The target was Immunity protein 22.

Target sequence: MNKIDYSDDDDFYDQGFEHKGFVSIWIGLSNDKTDMDIDVLQNLCGVGYYELNNQEINHLDFGLVPIDFLIKDLSYSDTFVDHFMHYSRLKGIDHGRWIIAQYDFKYDPLKIKRPIQNDPIFIGYFHYLTME

Starting minibinder sequence: GEEEAIARAIEAYRWMLRRNGRDAEIELRVSKVEQRSDKVWVVILADADGEVLAQVTLDREIEVDGYPKIMIRTGPPR

Modelled complex:
């Protein structure tokens, strides 16, 4: 898949996903070793604008690992890990290669007008608390 | 050691930039390096103007096939 610039889309800044107090989480399944130049959230998940400074990534090279290994040490994860694990189980996802957490973001795939790829897999959005 | 932790942190951050469709070849400076334990290094990366870009944690306590877990938190500390 080649990188596509979506900044001219009518709703690029106005999808309604920016939402304080929520974190949106995707699990990546494939090992991407190519030098492919894509924006994962925009090109694969249909996201328009997102603030890169609100993103955390946790990964291990060379293997599928249990998802609790990936969620560990994300900011404030103690306040949402149980809900995350519940939704992951409902989706049948128990292992992954990497995780993207986008803070202050409430992704809704039902509002996406472009095709959404099967990888990374959106697990859900979760309320997080800063009083750890 | 410290030099290896720095090199790996820079490579991990450039990887993250590529996965977010950004120019990975930006100038990076090391703002701080901390060894939190025998097996855990933390590297703070900044841009050419000194603005913090990311905290990268290399954690060998959580290791698969000799490779550490790498955590990247973008932006200023949360």
């Amino acid at each position: 898949m080649n990188k596509i610039d979506y900044s001219d889309d009518d709703d690029f800044y106005d999808q309604g996903f920016e939402h304080k107090g929520f974190v949106s989480i995707w699990i990546g399944l494939s090992n991407d070793k190519t030098d492919m130049d894509i924006d994962v959230l925009q090109n694969l998940c249909g996201v328009g604008y997102y603030e890169l400074n609100n993103q955390e990534i946790n990964h291990l090279d060379f293997g599928l690992v249990p998802i609790d290994f990936l969620i560990k040490d994300l900011s404030y994860s103690d306040t949402f890990v149980d809900h995350f694990m519940h939704y992951s189980r409902l989706k049948g996802i128990d292992h992954g290669r990497w995780i993207i957490a986008q803070y202050d973001f409430k992704y809704d795939p039902l509002k996406i007008k472009r095709p959404i790829q099967n990888d990374p897999i959106f697990i859900g959005y979760f309320h997080y608390l800063t009083m750890e | 050691g410290e030099e290896e932790a720095i090199a790996r942190a820079i490579e991990a951050y450039r990887w993250m930039l590529r996965r977010n469709g950004r120019d990975a070849e930006i100038e990076l400076r090391v703002s701080k390096v901390e060894q939190r334990s025998d097996k855990v290094w933390v590297v703070i990366l900044a841009d050419a103007d000194g603005e913090v870009l990311a905290q990268v944690t290399l954690d060998r306590e959580i290791e698969v096939d000799g490779y550490p877990k790498i955590m990247i938190r973008t932006g200023p500390p949360r």

Every structure and binding outcome here was predicted by computation, not measured.

## Round 1

The first round made three binder swaps: Asn20 to Tyr, Ile62 to Leu and Ile70 to His. Asn20, on the first helix, had hydrogen-bonded to target Tyr50 and Gln55. Ile62 had touched target Phe69, and Ile70 had paired backbones with target His59.

According to the prediction, these swaps made the binder far worse at holding the target. No reliable pose emerged to explain why, and the starting design remained the reference.

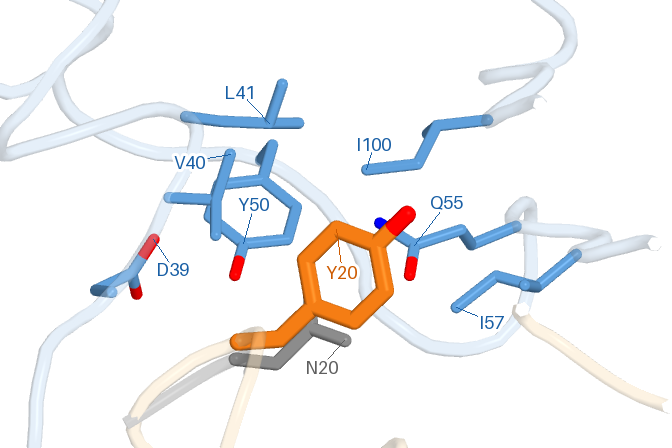
Asn20 to Tyr, overlaid on the earlier pose, with the old side chain gray, the new one orange, and target residues including Tyr50 and Gln55 blue. Dashes in these pictures mark polar contacts in a single prediction; only those that persist from model to model count as bonds in the text.

## Round 2

Next came Lys69 to Leu, on the binder's fifth strand. The lysine had lain against target Asn58 and Leu60, with a salt bridge to Asp73.

With this swap, the modelled association seemed to hold. Leucine rested against target Asn58, His59 and Leu60, so nonpolar contact may have offset the lost bridge. The swap was not kept.

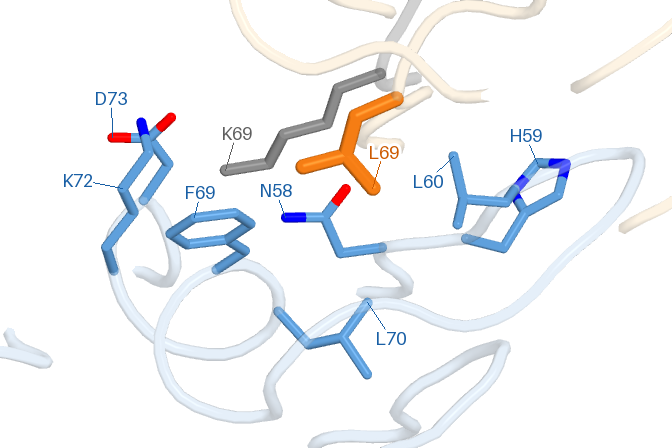
Lys69 to Leu, with target Asn58, His59, Leu60 and Asp73.

## Round 3

This round combined Arg8 to Tyr, Gly21 to Ala and Arg73 to Gln. Arg8 had grazed target Asp61, the Gly21 backbone had bonded to target Lys3 and Ile38, and Arg73 had formed a salt bridge with target Glu56.

The changes hurt predicted binding. Gln73 still hydrogen-bonded to target Glu56 but offered no charge, and Ala21 lacked the glycine's backbone bonds. Either loss could have mattered.

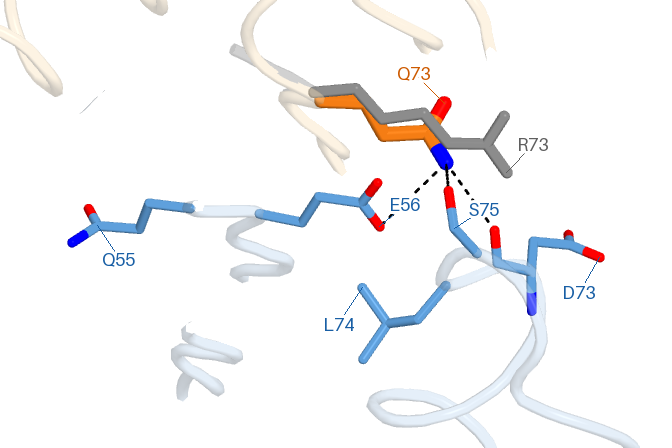
Arg73 to Gln, with target Glu56, Asp73 and Ser75.

## Round 4

Here the only swap was Asn20 to Leu. Besides bonding to target Tyr50 and Gln55, the asparagine had touched Leu52.

Under this swap, predicted affinity moved sharply downward, and the binder could not be placed with confidence. Leucine is similar in size but its side chain cannot hydrogen-bond, which suggested that the amide was important.

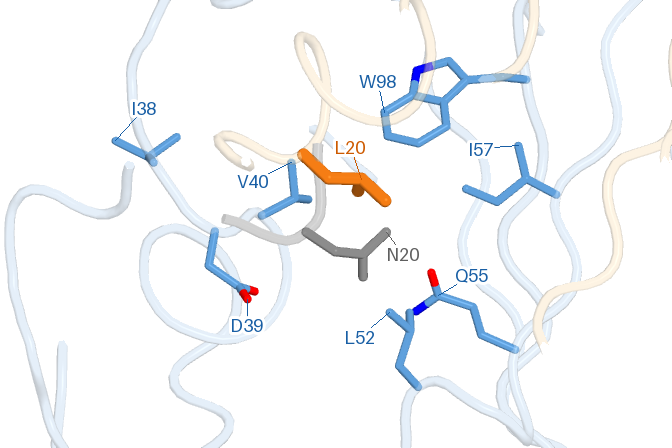
Asn20 to Leu, with target Val40, Leu52 and Gln55.

## Round 5

The swaps were Arg19 to Asn, Tyr67 to Phe and Thr74 to Glu. Arg19 had contacted target Asp32, Val40 and Trp98; Tyr67, target Asp61 and Phe62; and Thr74, the target backbone at Leu52, Asn53 and Gln55.

The prediction made this binder much worse at holding the target and gave no trustworthy pose. A more negative binder may have suited this acidic surface poorly, but no single swap could be blamed.

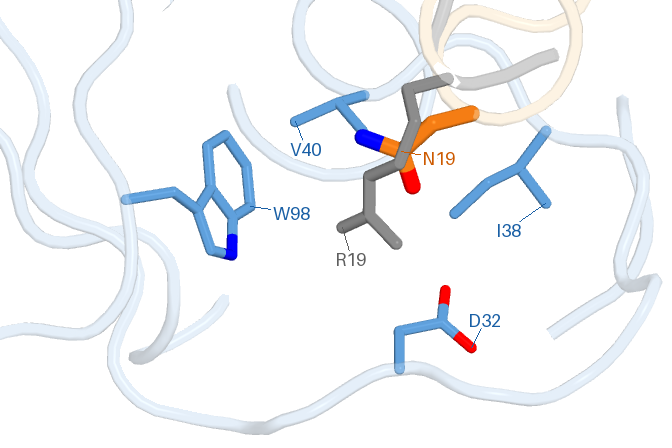
Arg19 to Asn, overlaid on the earlier pose, with target Asp32, Val40 and Trp98.

## Round 6

Met16 to Tyr came with Asn20 to Leu and Lys69 to Met. Met16 had leaned on target Ile57, Asn20 had bonded to target Tyr50 and Gln55, and Lys69 had paired with target Asp73.

With these swaps, the computed association seemed to deteriorate badly. Tyr16 bonded to target Gln55 and Met69 reached target Val65 and Leu70, but the asparagine's bonds were gone. Given round 4, Leu20 could have been enough to explain the drop.

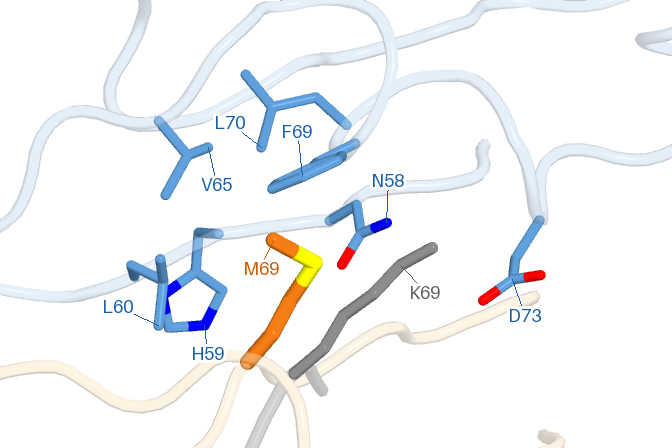
Lys69 to Met, with target Leu60, Val65 and Leu70.

## Round 7

Thr74 to Phe altered the binder's fifth strand, where threonine had hydrogen-bonded to the backbone of target Leu52, Asn53 and Gln55.

The change helped predicted binding, and this design became the reference. The ring settled against target Leu52, Gln55 and Ile57, while the backbone pairing with Gln55 survived. Covering that largely nonpolar patch was apparently worth more than threonine's polar contacts.

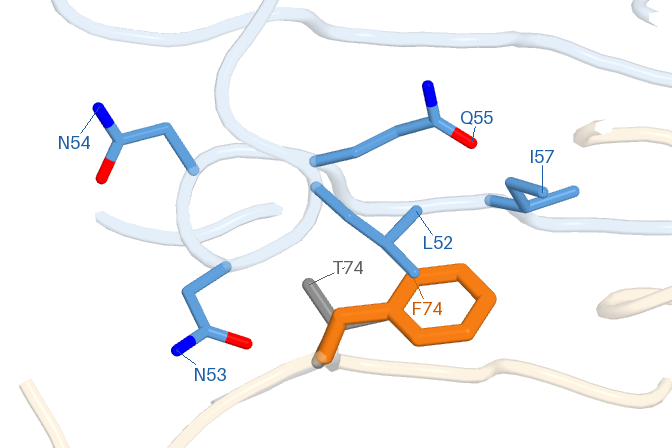
Thr74 to Phe, with target Leu52, Gln55 and Ile57.

## Round 8

The new reference received Met16 to Thr, Asn20 to Gln and Ile70 to Leu. Met16 had touched target Ile57 and His59, Asn20 had bonded to target Tyr50 and Gln55, and Ile70 had paired with target His59.

Under these swaps, expected affinity moved downward. Leu70 kept the pairing, but Thr16 lost target His59, and Gln20 bonded only to target Gln55. Even a slightly longer amide may have fitted poorly.

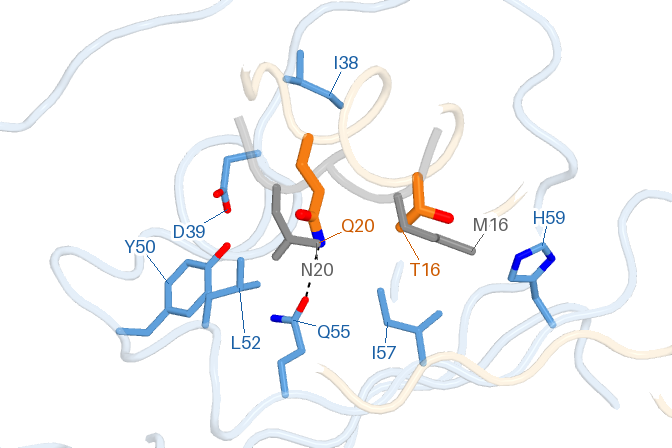
Asn20 to Gln and Met16 to Thr, with target Tyr50, Gln55, Ile57 and His59.

## Round 9

Phe74 to Met replaced the ring that had covered target Leu52, Gln55 and Ile57.

According to the prediction, this weakened the binder's hold. Methionine kept the backbone pairing but missed target Ile57, and binder Met16 lost target His59. A broad ring probably filled this patch better than a flexible chain, and Phe74 stayed.

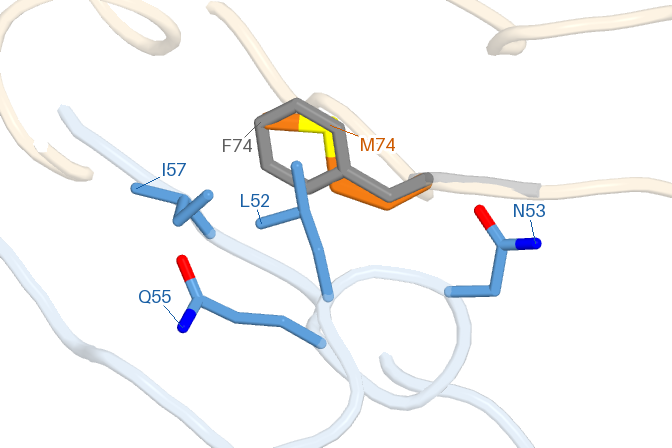
Phe74 to Met, with target Leu52, Asn53, Gln55 and Ile57.

## Round 10

Arg18 to Ala shortened a binder helix residue that had only brushed target Asp37 and Ile38.

With alanine there, the predicted association seemed to hold. Contact remained just as faint, suggesting that the arginine had contributed little. The reference was unchanged.

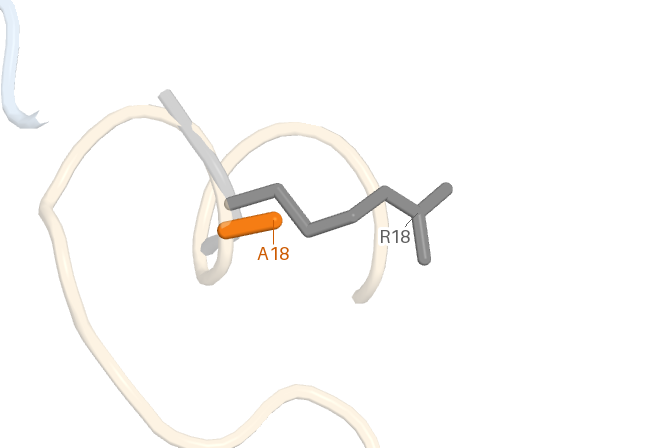
Arg18 to Ala, with no target residue near enough to be drawn.

## Round 11

Ile70 to Val trimmed a binder residue whose backbone had bonded to target His59.

The change was neutral for modelled binding and was not carried forward. The bond persisted, presumably because valine, another branched residue comfortable in strands, presented the backbone equally well.

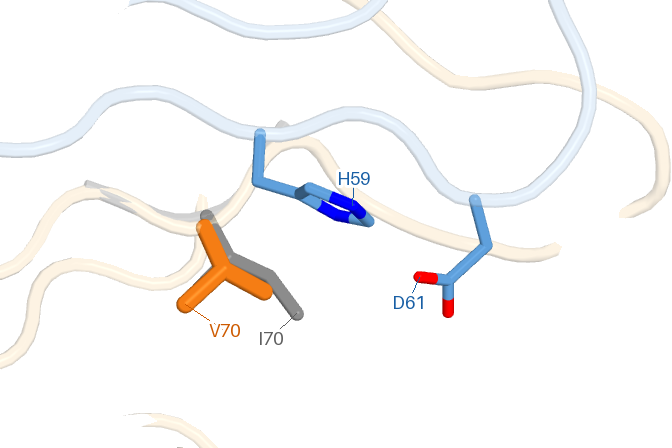
Ile70 to Val, with target His59 and Asp61.

## Round 12

This round joined Asn20 to Lys, Arg22 to Ala and Met71 to Pro. Asn20 had bonded to target Tyr50 and Gln55, Arg22 had touched target Leu52, and Met71 had lain among target Glu56, Asn58, Asp73 and Leu74.

Under these swaps, computed affinity fell steeply, leaving no dependable pose. Losing Asn20 was one plausible cause. Another was proline, which tends to disrupt strands.

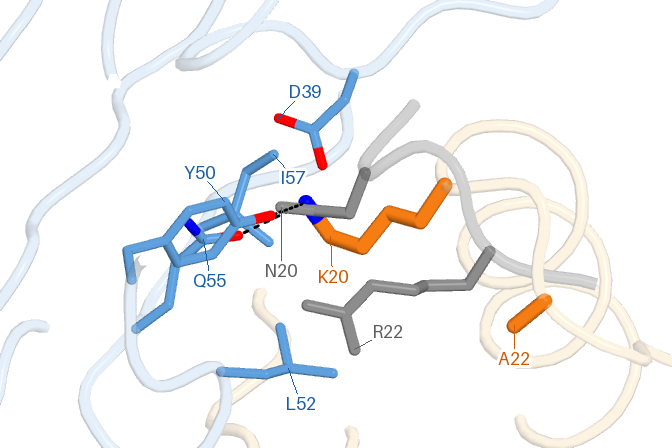
Asn20 to Lys and Arg22 to Ala, with target Tyr50, Leu52 and Gln55.

## Round 13

Three binder loop swaps followed: Gly21 to Asn, Asp65 to Leu and Arg78 to His. Gly21 had bonded to target Lys3, Asp65 had skimmed target Phe62, and Arg78 had touched target Tyr76 and bridged to Glu56.

The prediction left the binder far worse at holding the target. Leu65 gained contact with target Phe62, but His78 lost the salt bridge, and binder Asn20 lost its bond to target Gln55, perhaps because replacing the neighbouring glycine strained the turn.

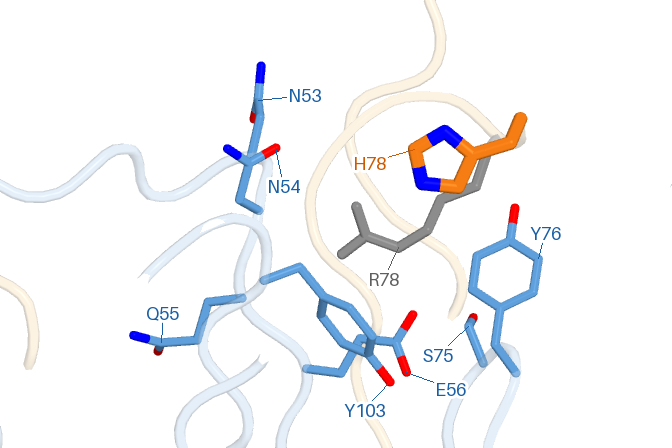
Arg78 to His, with target Glu56 and Tyr76.

## Round 14

The swaps were Asp65 to Gly, Lys69 to Met and Met71 to Lys. Asp65 had hardly reached target Phe62. Lys69 had held the salt bridge to target Asp73, a residue that Met71 also touched.

With these swaps, the predicted association seemed to improve, and all three entered the reference. Lys71 took over the bridge, while Met69 lay against target Asn58, Leu60 and Leu70. The exchange likely preserved the charge pair while matching nonpolar surfaces, although no swap was tested alone.

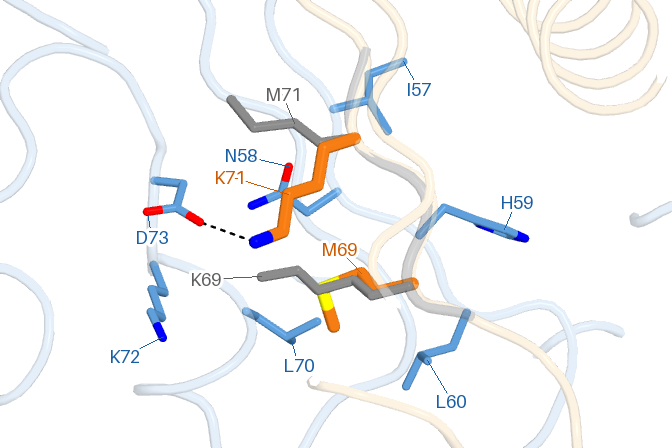
Lys69 to Met and Met71 to Lys, with target Asn58, Leu60, Leu70 and Asp73.

## Round 15

Next were Gly21 to Gln, Lys71 to Ser and Phe74 to Asn. Gly21 had bonded to target Lys3, Lys71 had paired with target Asp73, and Phe74 had covered target Leu52, Gln55 and Ile57.

The changes severely hurt predicted binding. Ser71 bonded to target Asn58 but made no salt bridge, Asn74 missed target Ile57, and Gln21 lost the backbone bond. Several losses probably added up.

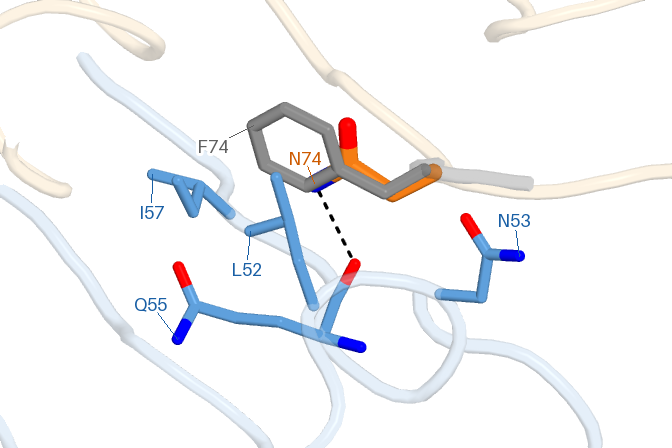
Phe74 to Asn, with target Leu52, Gln55 and Ile57.

## Round 16

Met16 to Arg accompanied Tyr67 to Ser and Met69 to Leu. Met16 had touched target Ile57 and His59; Tyr67, target Asp61 and Phe62; and Met69, target Asn58, Leu60 and Leu70.

Under these swaps, modelled affinity hardly moved, and the reference stood. Arg16 formed a salt bridge with target Asp32, Ser67 kept the tyrosine's partners, and Leu69 traded target Leu70 for His59. Gains and losses may have cancelled.

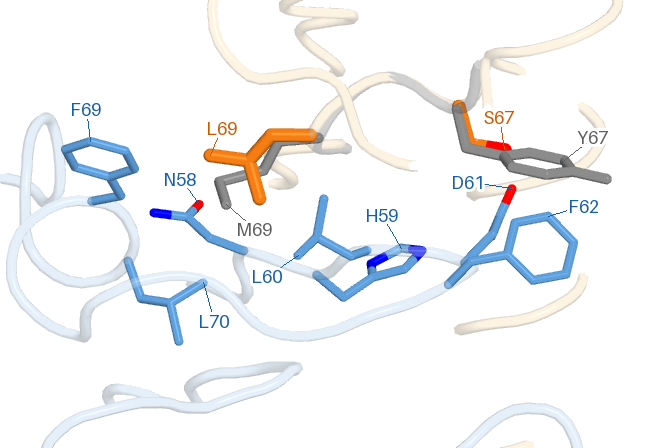
Met69 to Leu and Tyr67 to Ser, with target Leu60, Asp61, Phe62 and Leu70.

## Round 17

This round tried Asn20 to Leu, Arg22 to Tyr and Arg78 to Thr. Asn20 had bonded to target Tyr50 and Gln55, Arg22 had rested on target Leu52, and Arg78 had bridged to target Glu56.

According to the prediction, the binder's hold became far weaker. Its placement was too uncertain for reading contacts, but the result echoed that of Leu20 alone.

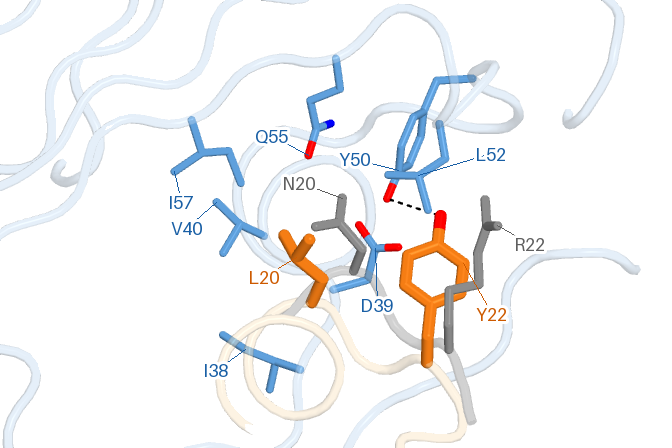
Asn20 to Leu and Arg22 to Tyr, with target Tyr50, Leu52 and Gln55.

## Round 18

Arg18 to Gly came with Ile70 to Met and Lys71 to Asp. Arg18 had grazed target Asp37 and Ile38, Ile70 had paired backbones with target His59, and Lys71 had bridged to target Asp73.

With these swaps, the computed association seemed to deteriorate greatly. Met70 kept the pairing, but Asp71 lost the bridge and probably repelled target Asp73. Glycine may also have loosened the binder's helix.

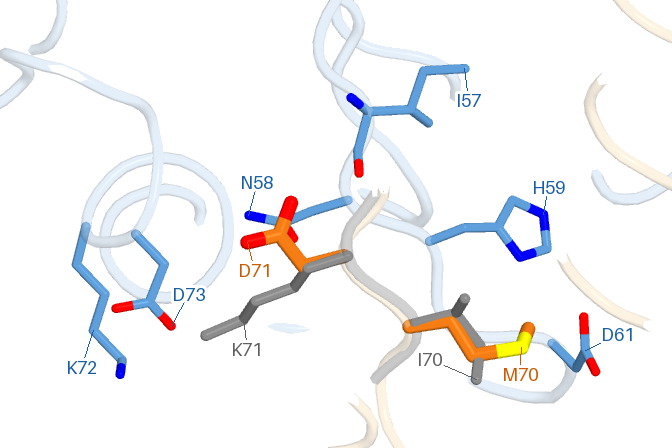
Lys71 to Asp and Ile70 to Met, with target Asn58, His59 and Asp73.

## Round 19

The swaps were Arg19 to Tyr, Gly21 to Val and Arg73 to His. The backbones of Arg19 and Gly21 had bonded to target Val40 and Lys3 respectively, and Arg73 had bridged to target Glu56.

The changes hurt predicted binding badly. Both backbone bonds and the bridge disappeared, though His73 hydrogen-bonded to target Glu56. Binder Asn20 also lost target Leu52 and Gln55, suggesting that its neighbours had helped position it.

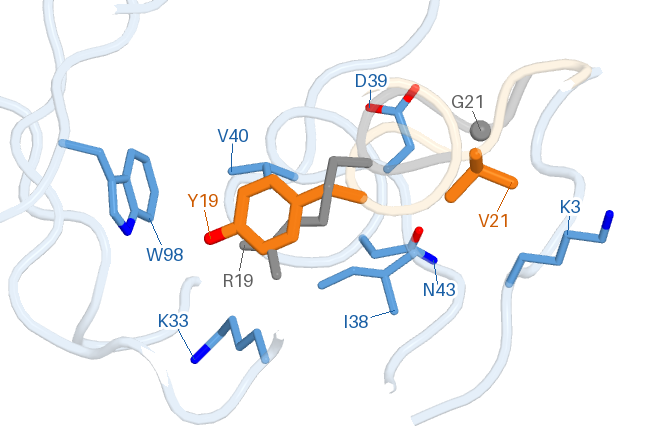
Arg19 to Tyr and Gly21 to Val, with target Lys3, Lys33 and Val40.

## The resulting design

The best design came from round 14 and was predicted to bind far better than the start, with a confidently modelled interface. It carried Asp65 to Gly, Lys69 to Met, Met71 to Lys and Thr74 to Phe.

Final sequence: GEEEAIARAIEAYRWMLRRNGRDAEIELRVSKVEQRSDKVWVVILADADGEVLAQVTLDREIEVGGYPMIKIRFGPPR

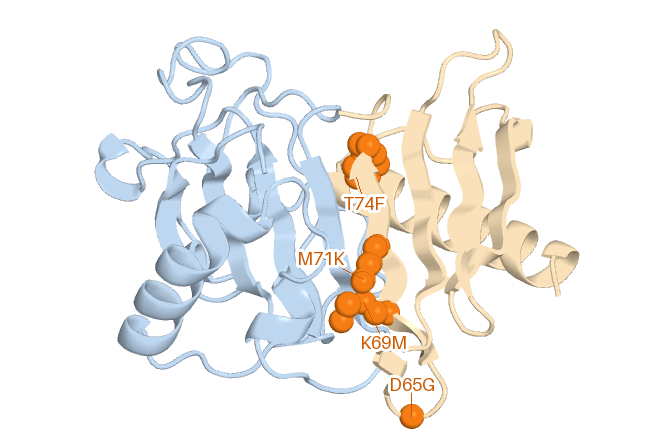
The whole final complex, with the target pale blue, the binder pale orange, and side chains that differ from the start as orange spheres.

## What this target wanted

The predictions favored a binder strand whose residues 70, 72 and 74 paired backbones with target His59, Ile57 and Gln55. At binder position 74, an aromatic ring over target Leu52 and Ile57 beat threonine and methionine, while position 70 accepted isoleucine or valine.

Mostly on the evidence of combined swaps, they also favored a nonpolar side chain at binder position 69 near target Leu60, lysine at 71 facing target Asp73, and arginines at 73 and 78 facing target Glu56.

On the binder's helix, they favored Asn20, with its short amide bonded to target Tyr50 and Gln55, and probably its neighbours Arg19 and Gly21. The Arg18 side chain appeared dispensable. The clearest thing to avoid was replacing Asn20. Less directly, the predictions argued against any side chain at binder position 21, an acid or proline at 71, and giving up the positive charges that faced target Glu56 and Asp73.